# Side-chain choices in a minibinder for methionine sulfoxide reductase MsrA

The target is peptide methionine sulfoxide reductase MsrA from Bacillota: MAEAFRKATFAGGCFWCMVKPFDSYDGIESVISGYTGGHTENPTYKEVCSETTGHYEAVQITYNPEIFSYKQLVEIFWQQIDPTDAGGQFHDRGDSYRPAIFYHDESQKETAEESKAELQASGRFTKPITVDILPAQTFYPAEEYHQDYYKKNPFHYMMYHKGSGRAAFIKNNWGDNQDESK

The starting binder has 72 residues: SSERERQIREFIRQMRGFIPRYLRYNPHATLADLEEDIREIIEEYAEAKGFTDEDTERAIRRVRRRARRYFQ

Backbone model:
Amino acid sequence: MAEAFRKATFAGGCFWCMVKPFDSYDGIESVISGYTGGHTENPTYKEVCSETTGHYEAVQITYNPEIFSYKQLVEIFWQQIDPTDAGGQFHDRGDSYRPAIFYHDESQKETAEESKAELQASGRFTKPITVDILPAQTFYPAEEYHQDYYKKNPFHYMMYHKGSGRAAFIKNNWGDNQDESK
Amino acid sequence: SSERERQIREFIRQMRGFIPRYLRYNPHATLADLEEDIREIIEEYAEAKGFTDEDTERAIRRVRRRARRYFQ
Repeated sequence: MAEAFRKATFAGGCFWCMVKPFDSYDGIESVISGYTGGHTENPTYKEVCSETTGHYEAVQITYNPEIFSYKQLVEIFWQQIDPTDAGGQFHDRGDSYRPAIFYHDESQKETAEESKAELQASGRFTKPITVDILPAQTFYPAEEYHQDYYKKNPFHYMMYHKGSGRAAFIKNNWGDNQDESK
Repeated sequence: SSERERQIREFIRQMRGFIPRYLRYNPHATLADLEEDIREIIEEYAEAKGFTDEDTERAIRRVRRRARRYFQ
């Protein structure tokens, strides 16, 4: 019998920072950094950074929904980003760094919209949740240098992740609710 | 080895620029927060480069000493 894998696509700013939490869970087959949502084909990193292509930096996750649900993926996604920032993420500013959820079917759209409404209603953030929920488009894998960046360049990744304010934001907003019974 | 010592010196120089950038984008960080992040970054680099525990702790102390100068 064929095992059914699904795809999920999230933009959360710098895609180096969007791989690590997802790639460690059972049921996650791969996490690929890339570009999507724009109007050009086969964009390069430099072209996307020029803010002329309309593309977001994003990750595409291949997962087994029997082991790891899309709802769980969306819940993890919220924990990685500032969902009230429509102009970028942390020290990365510009359209290519905007957060978004790219749904691959109607079920994903409904789940993402419900999860967003729950987050808004939770009161965790006082500002509006501004993350766009958009139909998935062609996903262009980024250059090999960018794939699994945190494994290939752990020092530079750590300096970026902690120096940008992302690490502290995550800890301050979510770390207190994450008692892993250590 | 002299190569390891050169690597440590170059690494410490890179960390000097890190501290003011960190504080700009982490305006509510305490000294304890910064010292913990310094340790985590240095330990990750040391593991990748094969530094001894002694060299690692020396690097942590040197970078933390510089960090403390920002907290008057």

Every structure and outcome here is computed, and none is measured. All target residues mentioned are numbered 91 or above, so lower numbers always belong to the binder.

The site is mostly helical. Binder helices 1 and 2 cover a hydrophobic patch made of target P154, F155, M158 and M159. Next to it, target K162 forms salt bridges with binder D37 and E40, while its backbone hydrogen-bonds to binder N26. Binder Y25 lies against target H91 and S164. Each candidate is compared with the template, meaning the best design so far.

## F18W/E44V

F18W/E44V is predicted to bind tighter than the starting design. In helix 1, tryptophan keeps the phenylalanine's contacts with target M159 and G163, reaches K162, and adds a hydrogen bond to the M159 backbone, which a phenyl ring cannot make. Binder Y22 also picks up G163.

In helix 2, V44 gives up P154 but stays on M158, a nonpolar neighbour that may suit valine better than glutamate. Either mutation could account for the gain, and both enter the template.

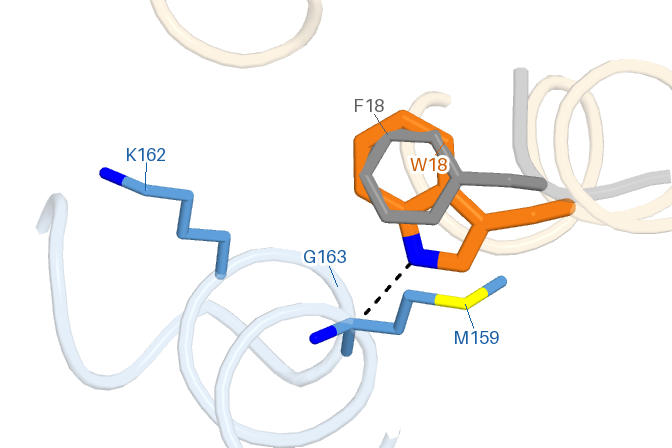
F18W beside target M159, K162 and G163, with the old side chain in gray, the new one in orange and target residues in blue. Dashes in these pictures mark polar contacts in a single prediction; some don't hold up in repeat predictions, and the text doesn't count them.

## W18E

Introducing W18E is expected to lower binding sharply. The model no longer places the binder reliably, so the new contacts are unknown. Replacing a broad ring against target M159, K162 and G163 with a carboxylate probably costs both packing and the backbone hydrogen bond. W18 stays.

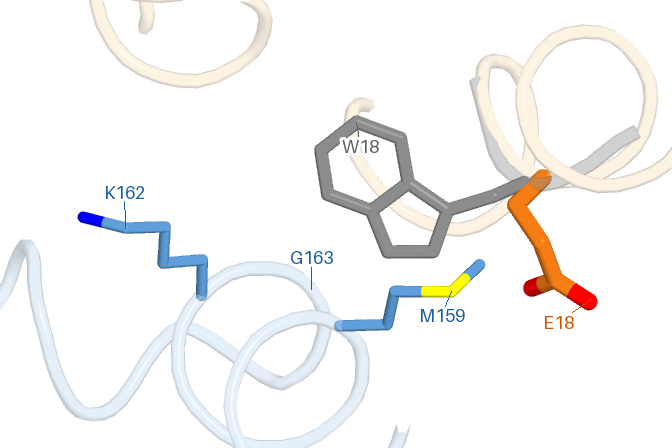
W18E laid onto the template's pose, with target M159, K162 and G163.

## E36F/E40A/I41V

E36F/E40A/I41V may render the binder far less potent, according to a prediction that finds no convincing bound arrangement. E36 has no steady target contact in the template, but E40 pairs with target K162, and I41 sits among F155, M158, M159 and K162. Losing the charge and trimming that central side chain are both plausible causes. The template is unchanged.

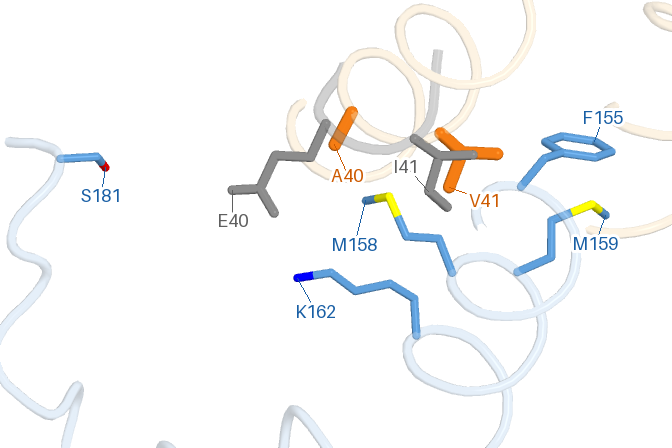
I41V and E40A near target F155, M158, M159 and K162.

## Y22L/N26G/E36I

Set against the template, Y22L/N26G/E36I is predicted to bind much more weakly, and its docking is uncertain. Leucine removes the ring that rests on target K162 and G163, and glycine has no side chain to hydrogen-bond to the K162 backbone. These look likelier causes than the change at noncontacting E36, though none is isolated. All three are dropped.

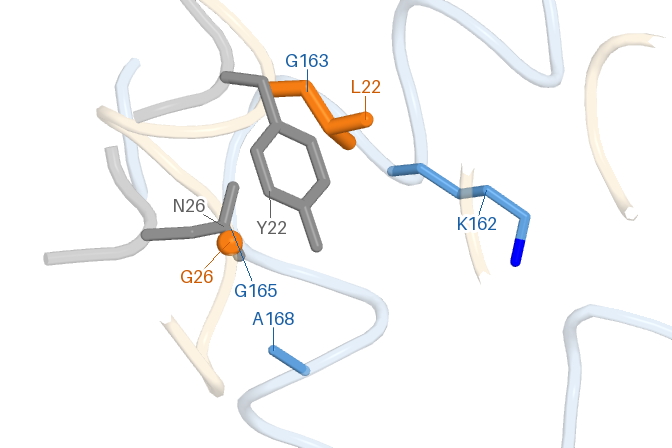
Y22L and N26G superimposed on the template's pose, with target K162, G163, G165 and A168.

## E54A

Introducing E54A leaves predicted binding intact. Neither glutamate nor alanine at this helix 3 position makes a lasting target contact, which fits the neutral result. The template keeps E54.

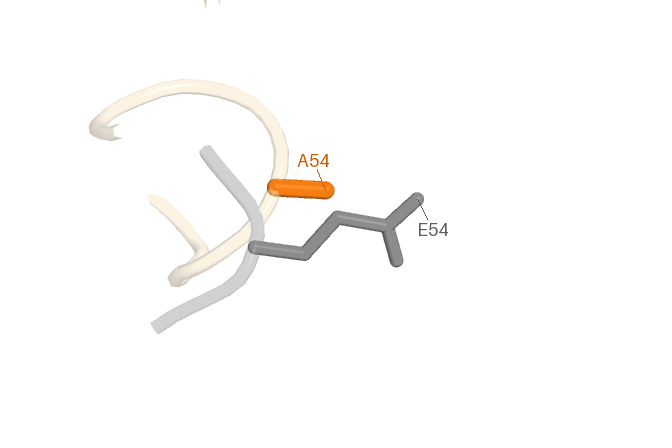
E54A, with no target residue close enough to be drawn.

## R21L/Y45R

R21L/Y45R is expected to make the binder much less potent, and no dependable complex emerges. In the template, R21 only grazes target G163, whereas Y45 rests on F155. Swapping an aromatic ring for a charged group at the hydrophobic patch is the more obvious suspect, but R21L may contribute. Neither is kept.

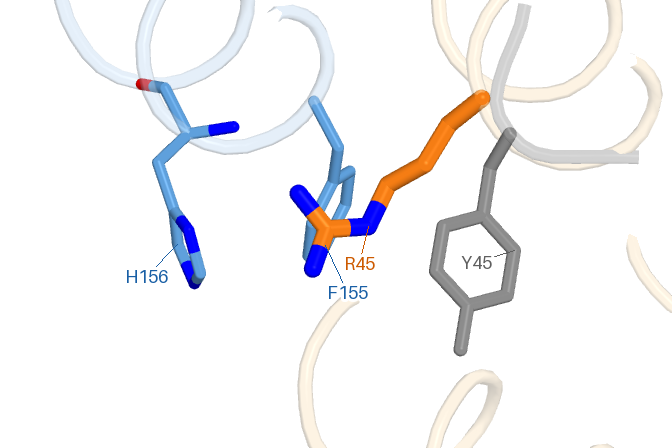
Y45R laid onto the template's pose, beside target F155 and H156.

## E40D

Compared with the template, E40D binds tighter in the model. Both acids lie against target K162 and form a salt bridge with it, so the contacts do not explain the gain. Aspartate is a methylene shorter and might hold its charge more steadily in this particular background. D40 is carried forward.

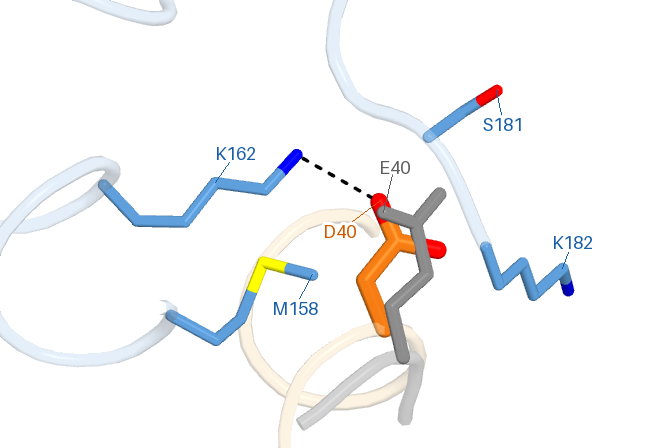
E40D with target M158, K162, S181 and K182.

## A48Q

Introducing A48Q is predicted to raise binding. Alanine at this helix 2 position has no steady contact, while the longer glutamine just reaches target P154 and F155. It may cover a little more of the patch's edge, although such light contact is a thin explanation. Q48 joins the template.

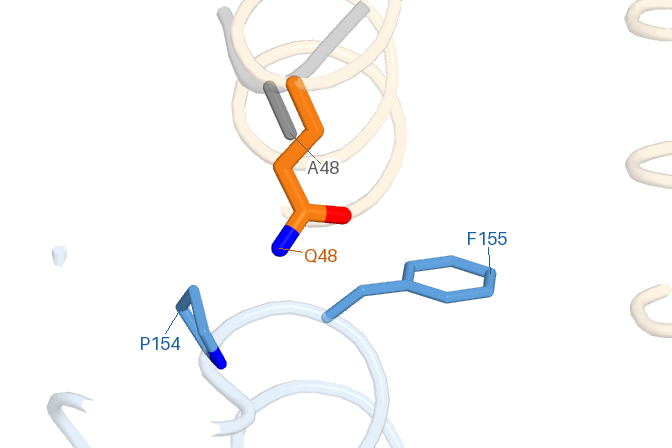
A48Q beside target P154 and F155.

## E36L/Y45F

E36L/Y45F is expected to leave the binder less potent. L36 loses the glutamate's glancing contact with target K171, while F45 still sits on F155. The cost could come from losing a weak charge attraction or the tyrosine hydroxyl, and the contacts do not settle which. The template keeps E36 and Y45.

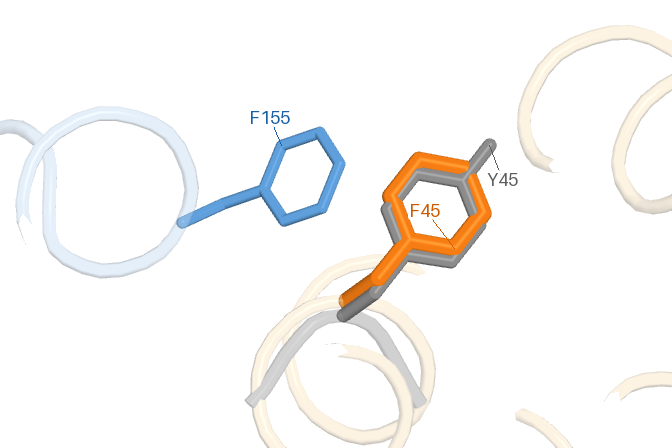
Y45F next to target F155.

## Q14L

Q14L and the template are predicted to bind about equally. Leucine lies against target F155 just as glutamine does, so a more hydrophobic side chain seems to offer no advantage at this helix 1 position. Q14 stays.

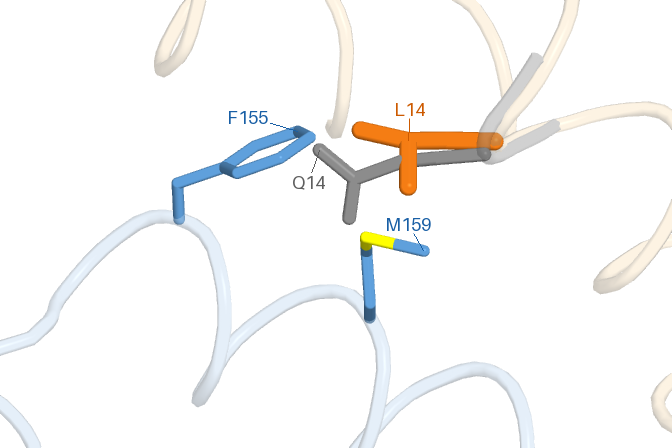
Q14L with target F155 and M159.

## Q14R/D37V/D40E

Introducing Q14R/D37V/D40E greatly lowers computed binding. R14 still meets target F155, and E40 keeps a salt bridge to K162, though it no longer packs there. V37 touches K162 but cannot pair with its charge. Binder Y22 also loses its contact with that lysine, and N26 loses its hydrogen bond to the lysine's backbone.

This suggests that D37 helps organize the whole arrangement around K162, but the other two mutations may share the blame. The candidate is set aside.

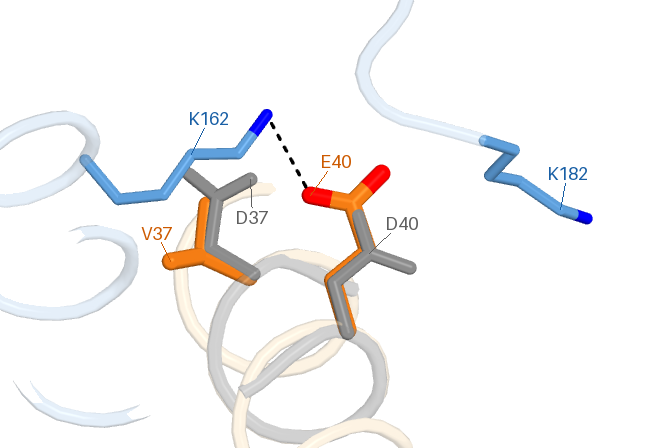
D40E and D37V near target K162 and K182.

## Y25L

Y25L is predicted to render the binder far less potent. Leucine keeps target H91 but loses S164, and the hydrogen bond from binder N26 moves from the backbone of K162 to that of G163. A flat ring may be needed to span H91 and S164 and keep the adjoining binder loop in register. Y25 is retained.

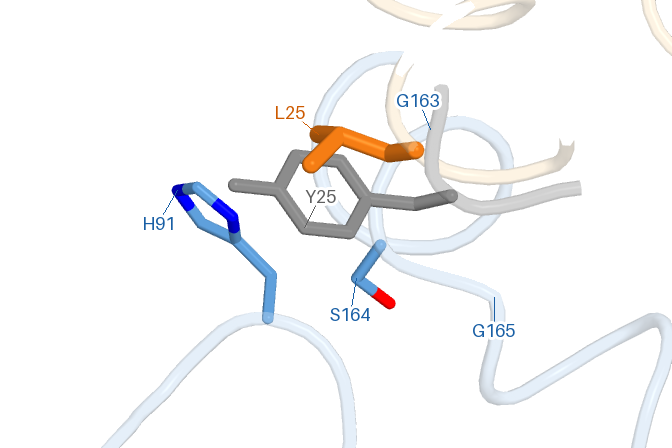
Y25L among target H91, G163, S164 and G165.

## F11V/R39E/D40E

Against the template, F11V/R39E/D40E binds tighter in the prediction. The smaller V11 still contacts target F155, position 39 has no steady contact before or after, and E40 maintains the K162 salt bridge. Elsewhere, binder Q14 gains a hydrogen bond to target H156, and M15 regains the F155 contact it has in the starting design.

Less bulk at position 11 may let helix 1 settle differently, and R39E makes the binder more negative near a target lysine. All three mutations are adopted. Since E40D alone is favorable in the earlier template, this result does not show that the return to glutamate itself helps.

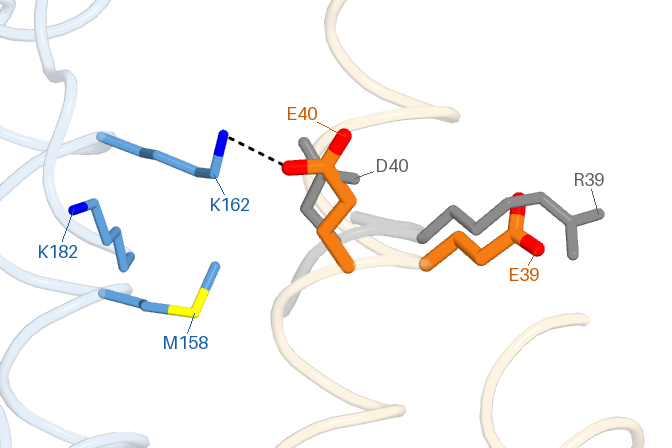
D40E and R39E with target M158, K162 and K182.

## Q14L/E54A/R64Q

Introducing Q14L/E54A/R64Q is expected to leave binding about where it is. L14 stays on target F155 but gives up the H156 hydrogen bond, and neither helix 3 position has a steady target contact. That bond therefore seems dispensable, or else leucine's packing makes up for it. The template stands.

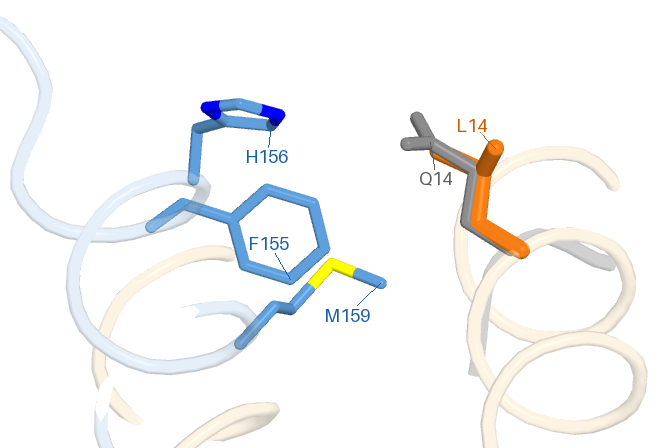
Q14L beside target F155, H156 and M159.

## R21T

With R21T, the binder is modelled as about equally potent. Arginine brushes target H91 and G163, and threonine brushes only G163, so there is apparently little to lose by shortening it. R21 remains.

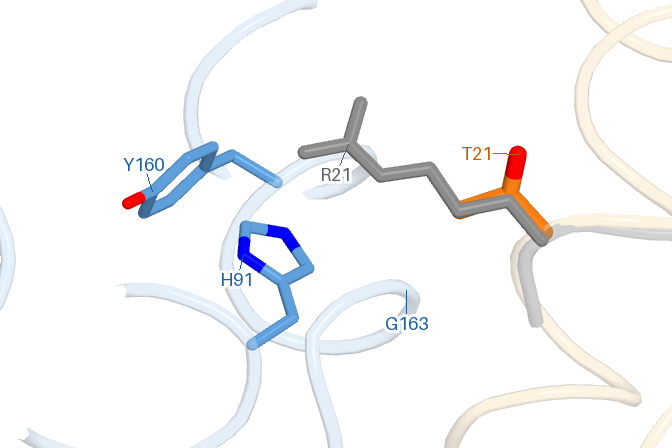
R21T with target H91, Y160 and G163.

## I41S/V44M

Relative to the template, I41S/V44M is predicted to bind far more weakly. Serine loses target M159 and only skims F155, M158 and K162, all of which isoleucine packs against. M44 keeps the P154, F155 and M158 contacts that V44 makes in this template. Binder E40 picks up M158, while Q14 loses both F155 and H156.

A small polar residue probably leaves a gap in the hydrophobic centre, although the longer methionine could also disturb the fit. Neither mutation is kept.

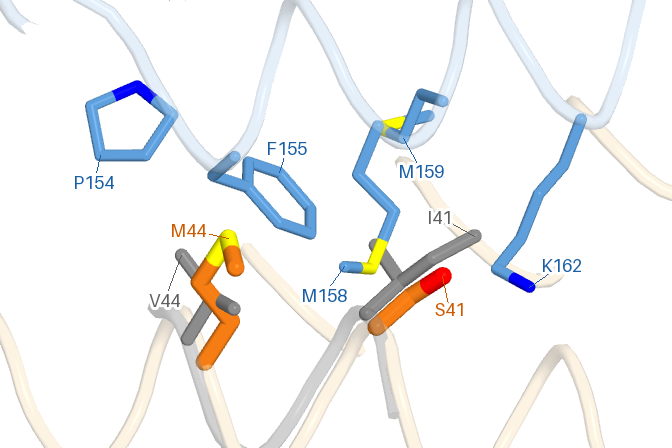
V44M and I41S with target P154, F155, M158, M159 and K162.

## Y25F

Introducing Y25F leaves predicted binding essentially intact. Phenylalanine holds both target H91 and S164, and the loss of the hydrogen bond from binder Q14 to H156 has no evident cost. Taken with Y25L, this suggests that the ring matters at position 25 and the hydroxyl is optional. The template keeps Y25.

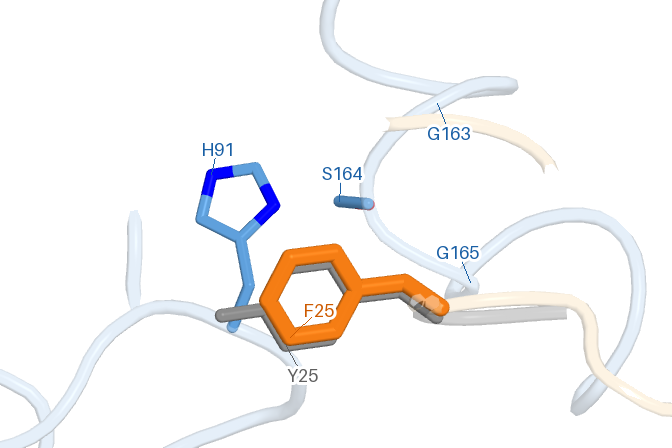
Y25F among target H91, G163, S164 and G165.

## F11V/F18W/R39E/E44V/A48Q

The top-ranked design is: SSERERQIREVIRQMRGWIPRYLRYNPHATLADLEEDIEEIIEVYAEQKGFTDEDTERAIRRVRRRARRYFQ

It differs from the start by F11V/F18W/R39E/E44V/A48Q, with position 40 back at glutamate. It is predicted to bind far better than the starting design, and its interface is modelled with confidence.

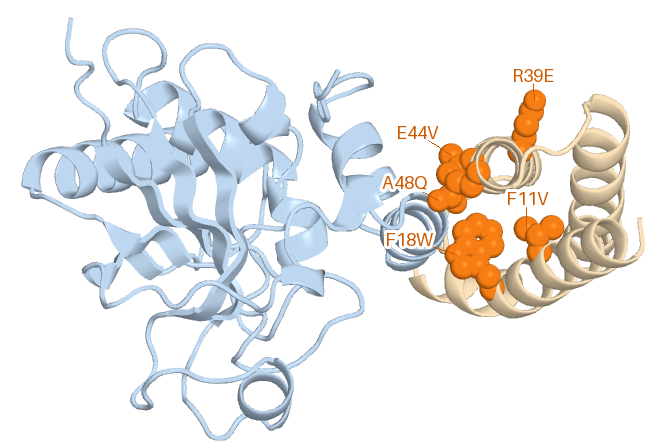
The whole final complex, with the target in pale blue, the binder in pale orange and side chains that differ from the start as orange spheres.

## What this target wants from a binder

The predictions favor close, largely nonpolar coverage of target P154, F155, M158 and M159. Binder I41 sits at the centre, surrounded by V11, M15, V44 and Y45, with Q48 against P154 at the edge. Along helix 1, they favor tryptophan at 18, which combines packing with a backbone hydrogen bond, and an aromatic ring at 25 across target H91 and S164.

Around target K162, the preferred designs have acids at binder positions 37 and 40, with either aspartate or glutamate workable at 40. They also keep Y22 against the lysine and N26 bonded to its backbone. Positions 14, 21, 54 and 64 tolerate at least some substitutions.

The clearest things to avoid are glutamate at 18 and leucine at 25, each of which causes a large predicted loss alone. Shrinking I41, putting arginine at 45, removing either acid beside K162, or replacing Y22 and N26 also looks risky, though that evidence comes only from combined mutations.